Biochemist: The target is a response regulator with a CheY-like receiver domain and a winged-helix DNA-binding domain, though this sequence may cover only one domain: MATILIIDDSPTDVRVFTTLLERAGHQVVAVSSAEEGIERVRTDMPNLVIMDVIMPGMNGFQATRTLTRDPKTQNVPIVMITTKSMETDRVWGLRQGARAFITKPVNEKELLACINELLPSEK

The starting binder is an antibody Fv: VH: EVQLQESGPGLVKPGGSLSLSCAASGFDFSKYWMSWVRQTPERGLEWVAYILRYFNIRYAPSTVKGRFTVSRDNAKNTLYLQMNSLTSEDTAVYYCAADKGLGTIAFDYWGQGTLVTVSS VL: DIQMTQSPASLSASVGDRVTITCRASENIDDYLAWYQQKPGKSPKLLVYNADSLYEGVPSRFSGSGSGTDFSLTISSLQPEDFATYYCQHSYGAKDTFGSGTKLEIK

Predicted structure:
Amino acid sequence: MATILIIDDSPTDVRVFTTLLERAGHQVVAVSSAEEGIERVRTDMPNLVIMDVIMPGMNGFQATRTLTRDPKTQNVPIVMITTKSMETDRVWGLRQGARAFITKPVNEKELLACINELLPSEK
Amino acid sequence: EVQLQESGPGLVKPGGSLSLSCAASGFDFSKYWMSWVRQTPERGLEWVAYILRYFNIRYAPSTVKGRFTVSRDNAKNTLYLQMNSLTSEDTAVYYCAADKGLGTIAFDYWGQGTLVTVSS
Amino acid sequence: DIQMTQSPASLSASVGDRVTITCRASENIDDYLAWYQQKPGKSPKLLVYNADSLYEGVPSRFSGSGSGTDFSLTISSLQPEDFATYYCQHSYGAKDTFGSGTKLEIK
Repeated sequence: MATILIIDDSPTDVRVFTTLLERAGHQVVAVSSAEEGIERVRTDMPNLVIMDVIMPGMNGFQATRTLTRDPKTQNVPIVMITTKSMETDRVWGLRQGARAFITKPVNEKELLACINELLPSEK
Repeated sequence: EVQLQESGPGLVKPGGSLSLSCAASGFDFSKYWMSWVRQTPERGLEWVAYILRYFNIRYAPSTVKGRFTVSRDNAKNTLYLQMNSLTSEDTAVYYCAADKGLGTIAFDYWGQGTLVTVSS
Repeated sequence: DIQMTQSPASLSASVGDRVTITCRASENIDDYLAWYQQKPGKSPKLLVYNADSLYEGVPSRFSGSGSGTDFSLTISSLQPEDFATYYCQHSYGAKDTFGSGTKLEIK
């Protein structure tokens, strides 16, 4: 069980991800802007962040860099999930410090496997 | 102490192939982006290829893409560069370099360099 | 592709001088810029990252500045060991591009 923060301005995507993650036994918090998401990470220190790239105002690349450059939050794993699918987009997201980059539409099995790999092991 | 050591110098005829290696020690190799950068007096420093720390994703500019392949073996703390279809334009000193990442995208550690000469 | 224009190509200066070298990008690269020092026969060494952050162990006489397209590296009081070639590098997007270098020579 982990606390997962979703930063995504799409109500449909938030509902889909929340449903998948709660069925897997995780606690989910969702916010609709990068600015709110950054403040929430600093306050709550979630176990993992799901980051949408395309958002009004600050985008997911900028938000990821902000969290990664801050020593307080840099160890919180960030999974980018986006409609962007070019190889250069993937490289750019990972250069910002994202631990994974997944293209929408998201397969449930792929998402859960990615999250389990990035969360602390109980072994 | 951090060390990056490229394989010894190479002399290759045009159209030939050469494989470079870079042995790393003194840091957690598996957590670093690893890069090859080459240098000539005429062209200065030129990025050749890098390989990411996660998922082994690699990228190279069009000038070498398809001819050069970067790879890594984290169990051996070793970075590799396979160079094929070499031309005289590939003659340079080749450095391996390490990038900590974390949004700072810069080369923290450099090897001493190894000369590759492509000549008849 | 984003072009990097580094100037001057060479510079003569005396110990104790204040020196500024510049790097200009053809497009906005925010602060994705680093500076390196290279002495003859040696590999490059990182001086400044994120445009203005001094790398650990680098003397405080070195400073970087700039954002967007215009960047500079300043050495406030040259020392004998500072005579070297200096390179900027952008890492915006998926590509790494180095400037052409500035050779700093003793006057």

How does it sit?

Structural biologist: Every structure and outcome here is computed, not measured. Numbering is sequential along each chain; H: and L: mark the heavy and light chains, and unprefixed residues are the target's. H:Trp33, H:Tyr50 and H:Ile105 lie against Arg95, which forms a salt bridge with L:Asp96. H:Leu52 meets Leu94, L:Asp31 pairs with Arg65 and Arg69, and L:Tyr32 and L:Tyr92 touch the target's Trp92. This is our reference until something outranks it.

Biochemist: What does the first round, H:Tyr50Glu/L:Asp96Asn, do?

Structural biologist: It ranks worse. The swaps remove a ring lying against Val91 and Arg95, and a charge paired with Arg95. No reliable pose emerges, so the new contacts are unknown.

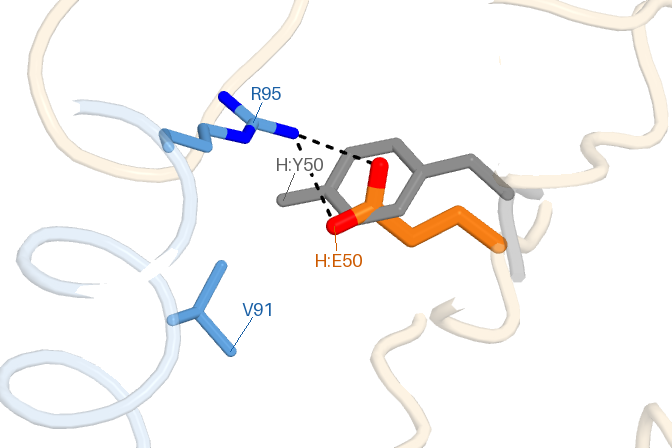
H:Tyr50Glu near Val91 and Arg95, with the old side chain gray, the new orange and target residues blue. Here and below, any dashes link polar atoms that lie close in one sampled model; the description keeps to bonds found in a majority of the models.

Biochemist: And H:Ile57Arg/H:Ile105Val?

Structural biologist: That ranks far worse. The isoleucines touched Arg90 and Arg95, respectively. An arginine beside Arg90 might be repelled, but the pose is too uncertain to tell.

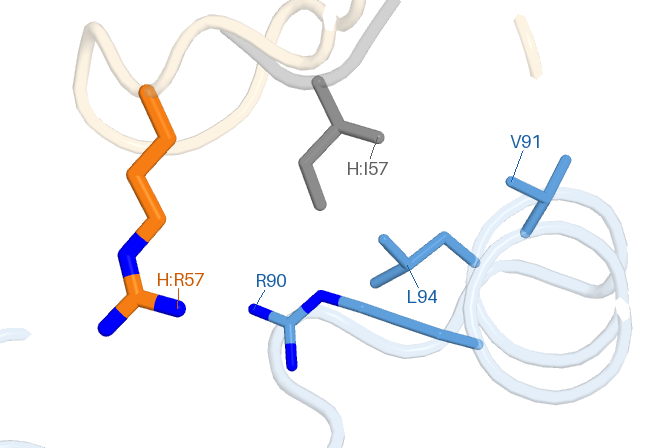
H:Ile57Arg laid onto the earlier pose, with Arg90, Val91 and Leu94.

Biochemist: What about H:Trp33His/H:Ile105Asp?

Structural biologist: It is predicted to improve binding greatly and becomes the reference. In CDR-H3, where isoleucine rested against Arg95, aspartate forms a salt bridge with Arg65 and a hydrogen bond to Gln96. H:His33 gives up tryptophan's packing against Leu94 but bonds to Arg95's backbone. An acid plausibly suits this arginine-rich patch, though either swap could contribute.

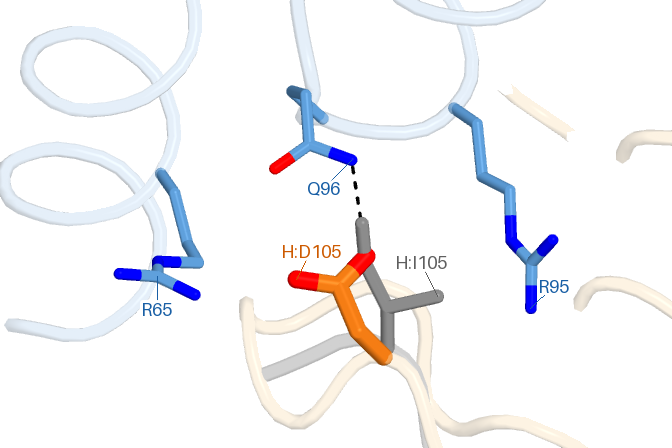
H:Ile105Asp with Arg65, Arg95 and Gln96, the old binder laid onto the new pose.

Biochemist: How does L:Asp31Asn/L:Ser91Arg compare with that?

Structural biologist: The predicted effect is negative. L:Asn31 reduces a salt bridge with Arg65 to a hydrogen bond, and L:Arg91 puts positive charge against Arg95, which serine only grazed. Both probably weaken the charge match.

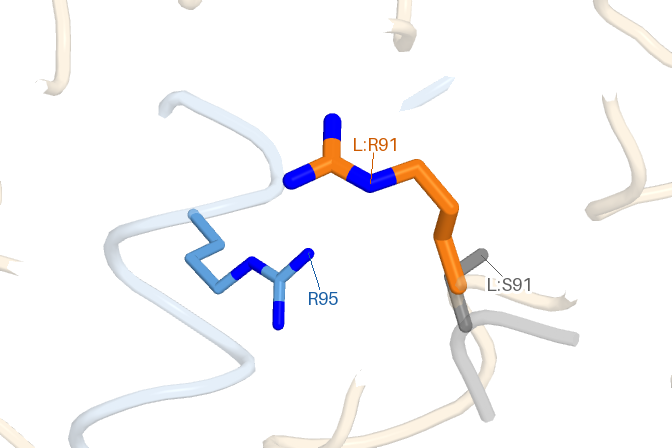
L:Ser91Arg beside Arg95.

Biochemist: And H:Phe55Gly/L:Tyr92Trp?

Structural biologist: This ranks better and is carried forward as the reference. The larger ring in CDR-L3 keeps contact with the target's Trp92 and also reaches Gln62. H:Phe55 hardly touched Arg99, and glycine makes no stable contact, but nearby H:Tyr50, H:Leu52 and H:Tyr54 all gain interactions, perhaps because CDR-H2 settles differently.

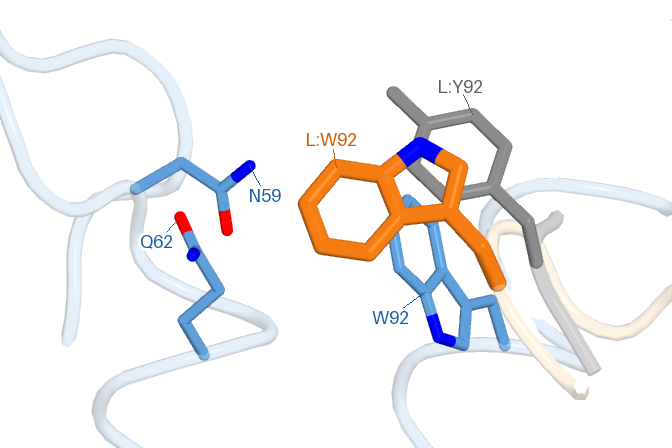
L:Tyr92Trp with the target's Asn59, Gln62 and Trp92.

Biochemist: What happens with H:Ile57Leu/H:Asp105Leu?

Structural biologist: The pair is predicted to destabilize the complex severely. In the reference, H:Asp105 bridges both Arg65 and Arg95 and bonds to Gln96; leucine merely rests against the latter two. Losing those polar interactions probably outweighs the packing H:Leu57 gains against Arg90 and Val91.

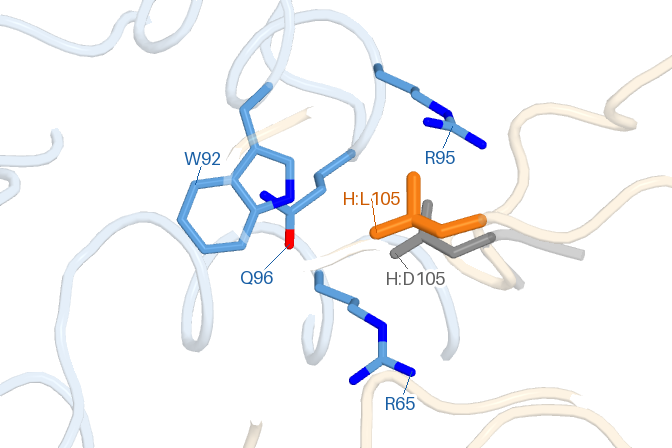
H:Asp105Leu among Arg65, Trp92, Arg95 and Gln96.

Biochemist: And H:Arg58His/H:Asp105Trp?

Structural biologist: It ranks worse. H:His58 keeps Thr88 and adds Val91, while tryptophan spreads across Arg65, Thr68, Arg69, Arg95 and Gln96 and bonds to Arg95's backbone. Broader contact apparently cannot replace the aspartate's salt bridges.

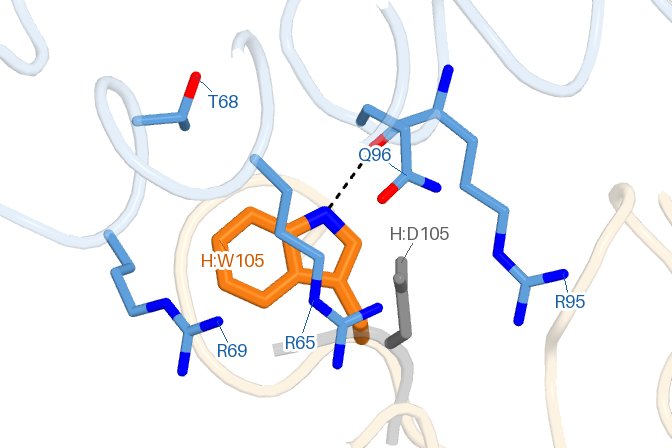
H:Asp105Trp with Arg65, Thr68, Arg69, Arg95 and Gln96.

Biochemist: How does H:Leu102Asp/H:Asp105Ile fare?

Structural biologist: It is predicted to impair binding. Isoleucine returns to simple packing against Arg95, and H:Asp102, like the leucine before it, only brushes Thr68. The loop keeps its net charge, which suggests that the acid must sit where it can reach the arginines.

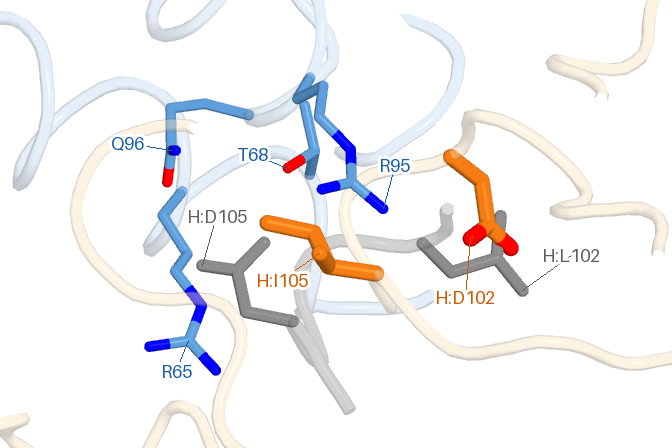
H:Leu102Asp/H:Asp105Ile with Arg65, Thr68, Arg95 and Gln96.

Biochemist: What of H:Leu52Asn/H:Arg58Ala?

Structural biologist: The predicted effect is strongly negative. H:Leu52 lay across Val91, Leu94 and Arg95, whereas polar asparagine scarcely reaches Leu94. Alanine also gives up the arginine's contact with Thr88. Lost CDR-H2 packing is the likely cause.

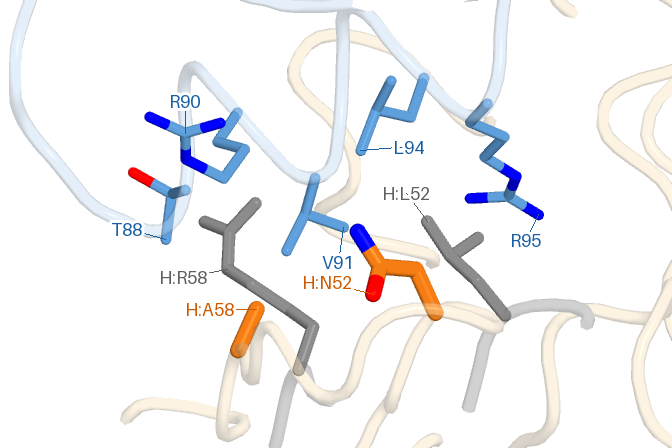
H:Leu52Asn/H:Arg58Ala with Thr88, Val91, Leu94 and Arg95.

Biochemist: And the round with H:Tyr54Arg/L:Trp92Tyr?

Structural biologist: That ranks worse. H:Arg54 trades tyrosine's contact with Leu94 for a position near the like-charged Arg99, and the smaller L:Tyr92 no longer reaches Gln62. Either could account for the decline.

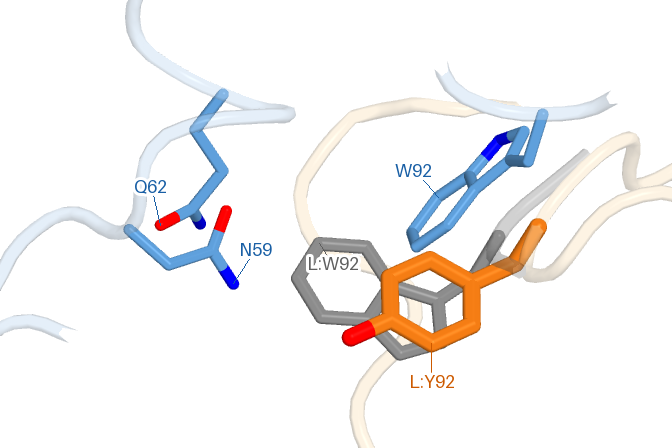
L:Trp92Tyr with the target's Asn59, Gln62 and Trp92.

Biochemist: What does H:Leu52Ile/L:Gly93Leu do?

Structural biologist: It is predicted to destabilize the complex. Isoleucine retains Val91, Leu94 and Arg95, and L:Leu93 meets the target's Trp92 more fully than glycine did, so the direct contacts don't explain it. The cost may lie elsewhere: H:Gly103 loses its backbone bond to Arg65, and L:Trp92 loses Gln62.

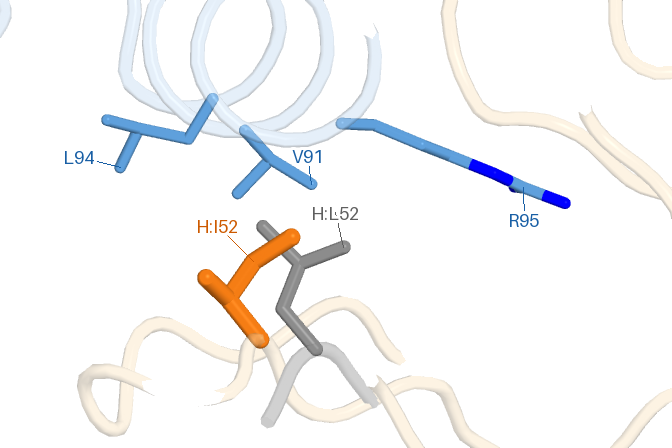
H:Leu52Ile beside Val91, Leu94 and Arg95.

Biochemist: How about H:Tyr54Leu/H:Asp99Gly?

Structural biologist: It ranks about the same, so the reference stays. Tyrosine's contact with Leu94 and aspartate's salt bridge with Arg95 both disappear, and neither replacement engages the target steadily. H:Asp105 gains contacts with Arg95, which may compensate.

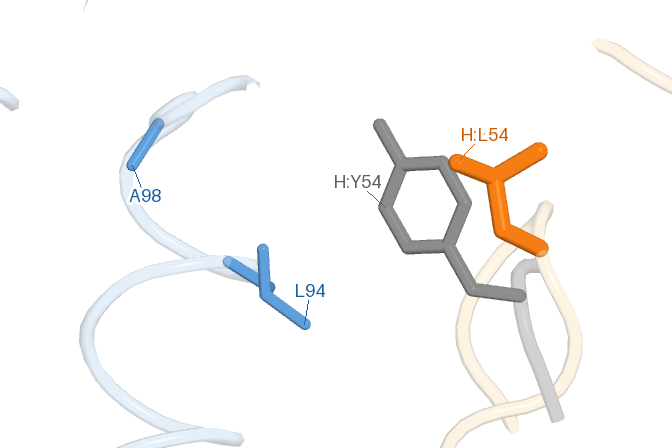
H:Tyr54Leu with Leu94 and Ala98.

Biochemist: And L:Asp31Glu/L:Tyr32Met, in CDR-L1?

Structural biologist: Here the predicted effect is negative. Glutamate preserves the salt bridges with Arg65 and Arg69. Methionine touches only Arg65, whereas tyrosine also covered Gln62 and Trp92 and bonded to Gln96, making that swap the likelier cause.

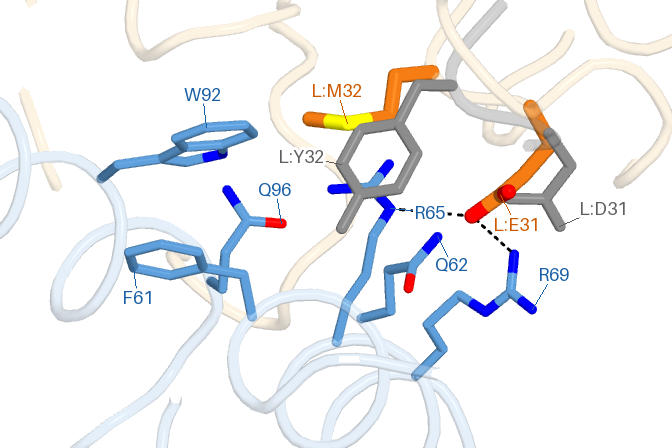
L:Asp31Glu/L:Tyr32Met with Gln62, Arg65, Arg69, Trp92 and Gln96.

Biochemist: Where does H:Tyr50Arg/H:Gly101Glu rank?

Structural biologist: Far worse. Tyrosine's hydrogen bond to Arg95 gives way to a positive charge beside it, and H:Asp105 loses its bridge to that residue. H:Glu101 finds no steady partner where glycine grazed Thr68 and Arg95. Repulsion at Arg95 is a plausible explanation.

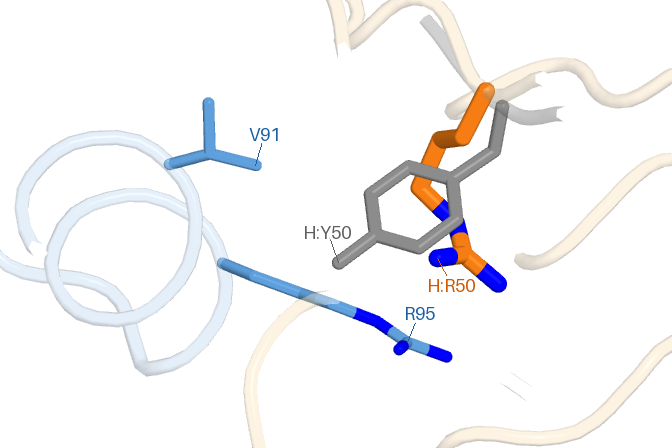
H:Tyr50Arg beside Val91 and Arg95.

Biochemist: What about H:His33Trp/H:Leu102Thr?

Structural biologist: This round is predicted to impair binding. Threonine, like leucine, only skims Thr68 and Arg69. Tryptophan presses against Arg95, which histidine touches only lightly in the reference, and H:Asp99 loses its bridge there. That bridge was lost earlier without a net cost, so the explanation is incomplete.

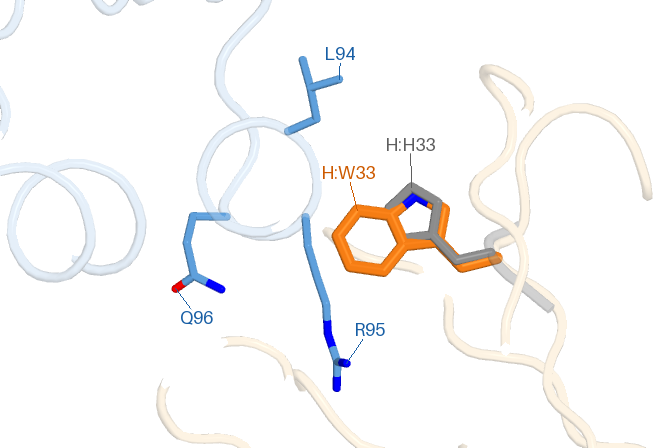
H:His33Trp with Leu94, Arg95 and Gln96.

Biochemist: And H:Leu52Gly/L:Gly93Lys?

Structural biologist: It ranks far worse. Glycine abandons leucine's packing against Val91, Leu94 and Arg95. Lysine gains contact with the target's Trp92 but brings positive charge to an arginine-rich face. The result again suggests that H:Leu52's hydrophobic bulk matters.

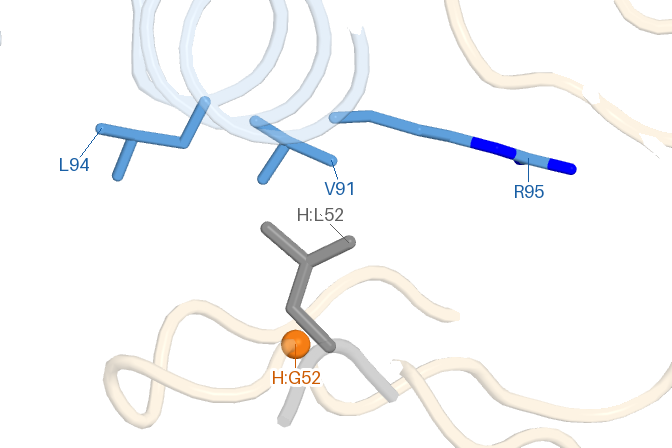
H:Leu52Gly with Val91, Leu94 and Arg95.

Biochemist: How does H:Thr104Gln/L:Tyr32Leu fare?

Structural biologist: The predicted effect is about neutral, and the reference stands. Glutamine brushes Arg69 where threonine brushed Arg65. Leucine loses Gln62 and Gln96 but keeps Arg65 and the target's Trp92. Methionine lost Trp92, so that contact may matter more than tyrosine's hydrogen bond.

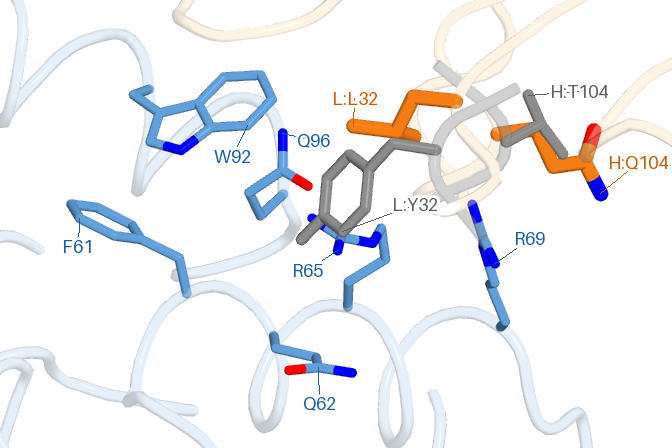
H:Thr104Gln/L:Tyr32Leu with Gln62, Arg65, Arg69, Trp92 and Gln96.

Biochemist: Which design is best overall?

Structural biologist: The one carrying H:Trp33His/H:Phe55Gly/H:Ile105Asp/L:Tyr92Trp. It ranks far better than the start, and its interface is predicted with confidence. Its sequence is: VH: EVQLQESGPGLVKPGGSLSLSCAASGFDFSKYHMSWVRQTPERGLEWVAYILRYGNIRYAPSTVKGRFTVSRDNAKNTLYLQMNSLTSEDTAVYYCAADKGLGTDAFDYWGQGTLVTVSS VL: DIQMTQSPASLSASVGDRVTITCRASENIDDYLAWYQQKPGKSPKLLVYNADSLYEGVPSRFSGSGSGTDFSLTISSLQPEDFATYYCQHSWGAKDTFGSGTKLEIK

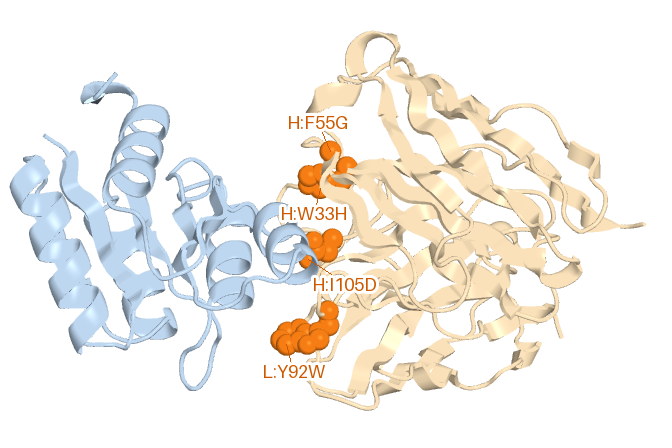
The final complex, with the target pale blue, the binder pale orange and side chains that differ from the start as orange spheres.

Biochemist: So what does this target want from a binder?

Structural biologist: The predictions favor acids placed within reach of its arginines: H:Asp105 between Arg65 and Arg95, L:Asp31 by Arg65 and Arg69, and L:Asp96 by Arg95. Around them, they favor hydrophobic H:Leu52 over Val91 and Leu94, hydrogen-bonding H:Tyr50 and compact H:His33 near Arg95, and the broad ring of L:Trp92 across Gln62 and the target's Trp92. At L:32, tyrosine or leucine can span Arg65 and Trp92.

Because the swaps came in pairs, each individual preference is an inference. Still, the predictions argue against adding positive charge near Arg90, Arg95 or Arg99, making H:52 tiny or polar, and trading the acid at H:105 for hydrophobic bulk, even when that bulk touches more of the target.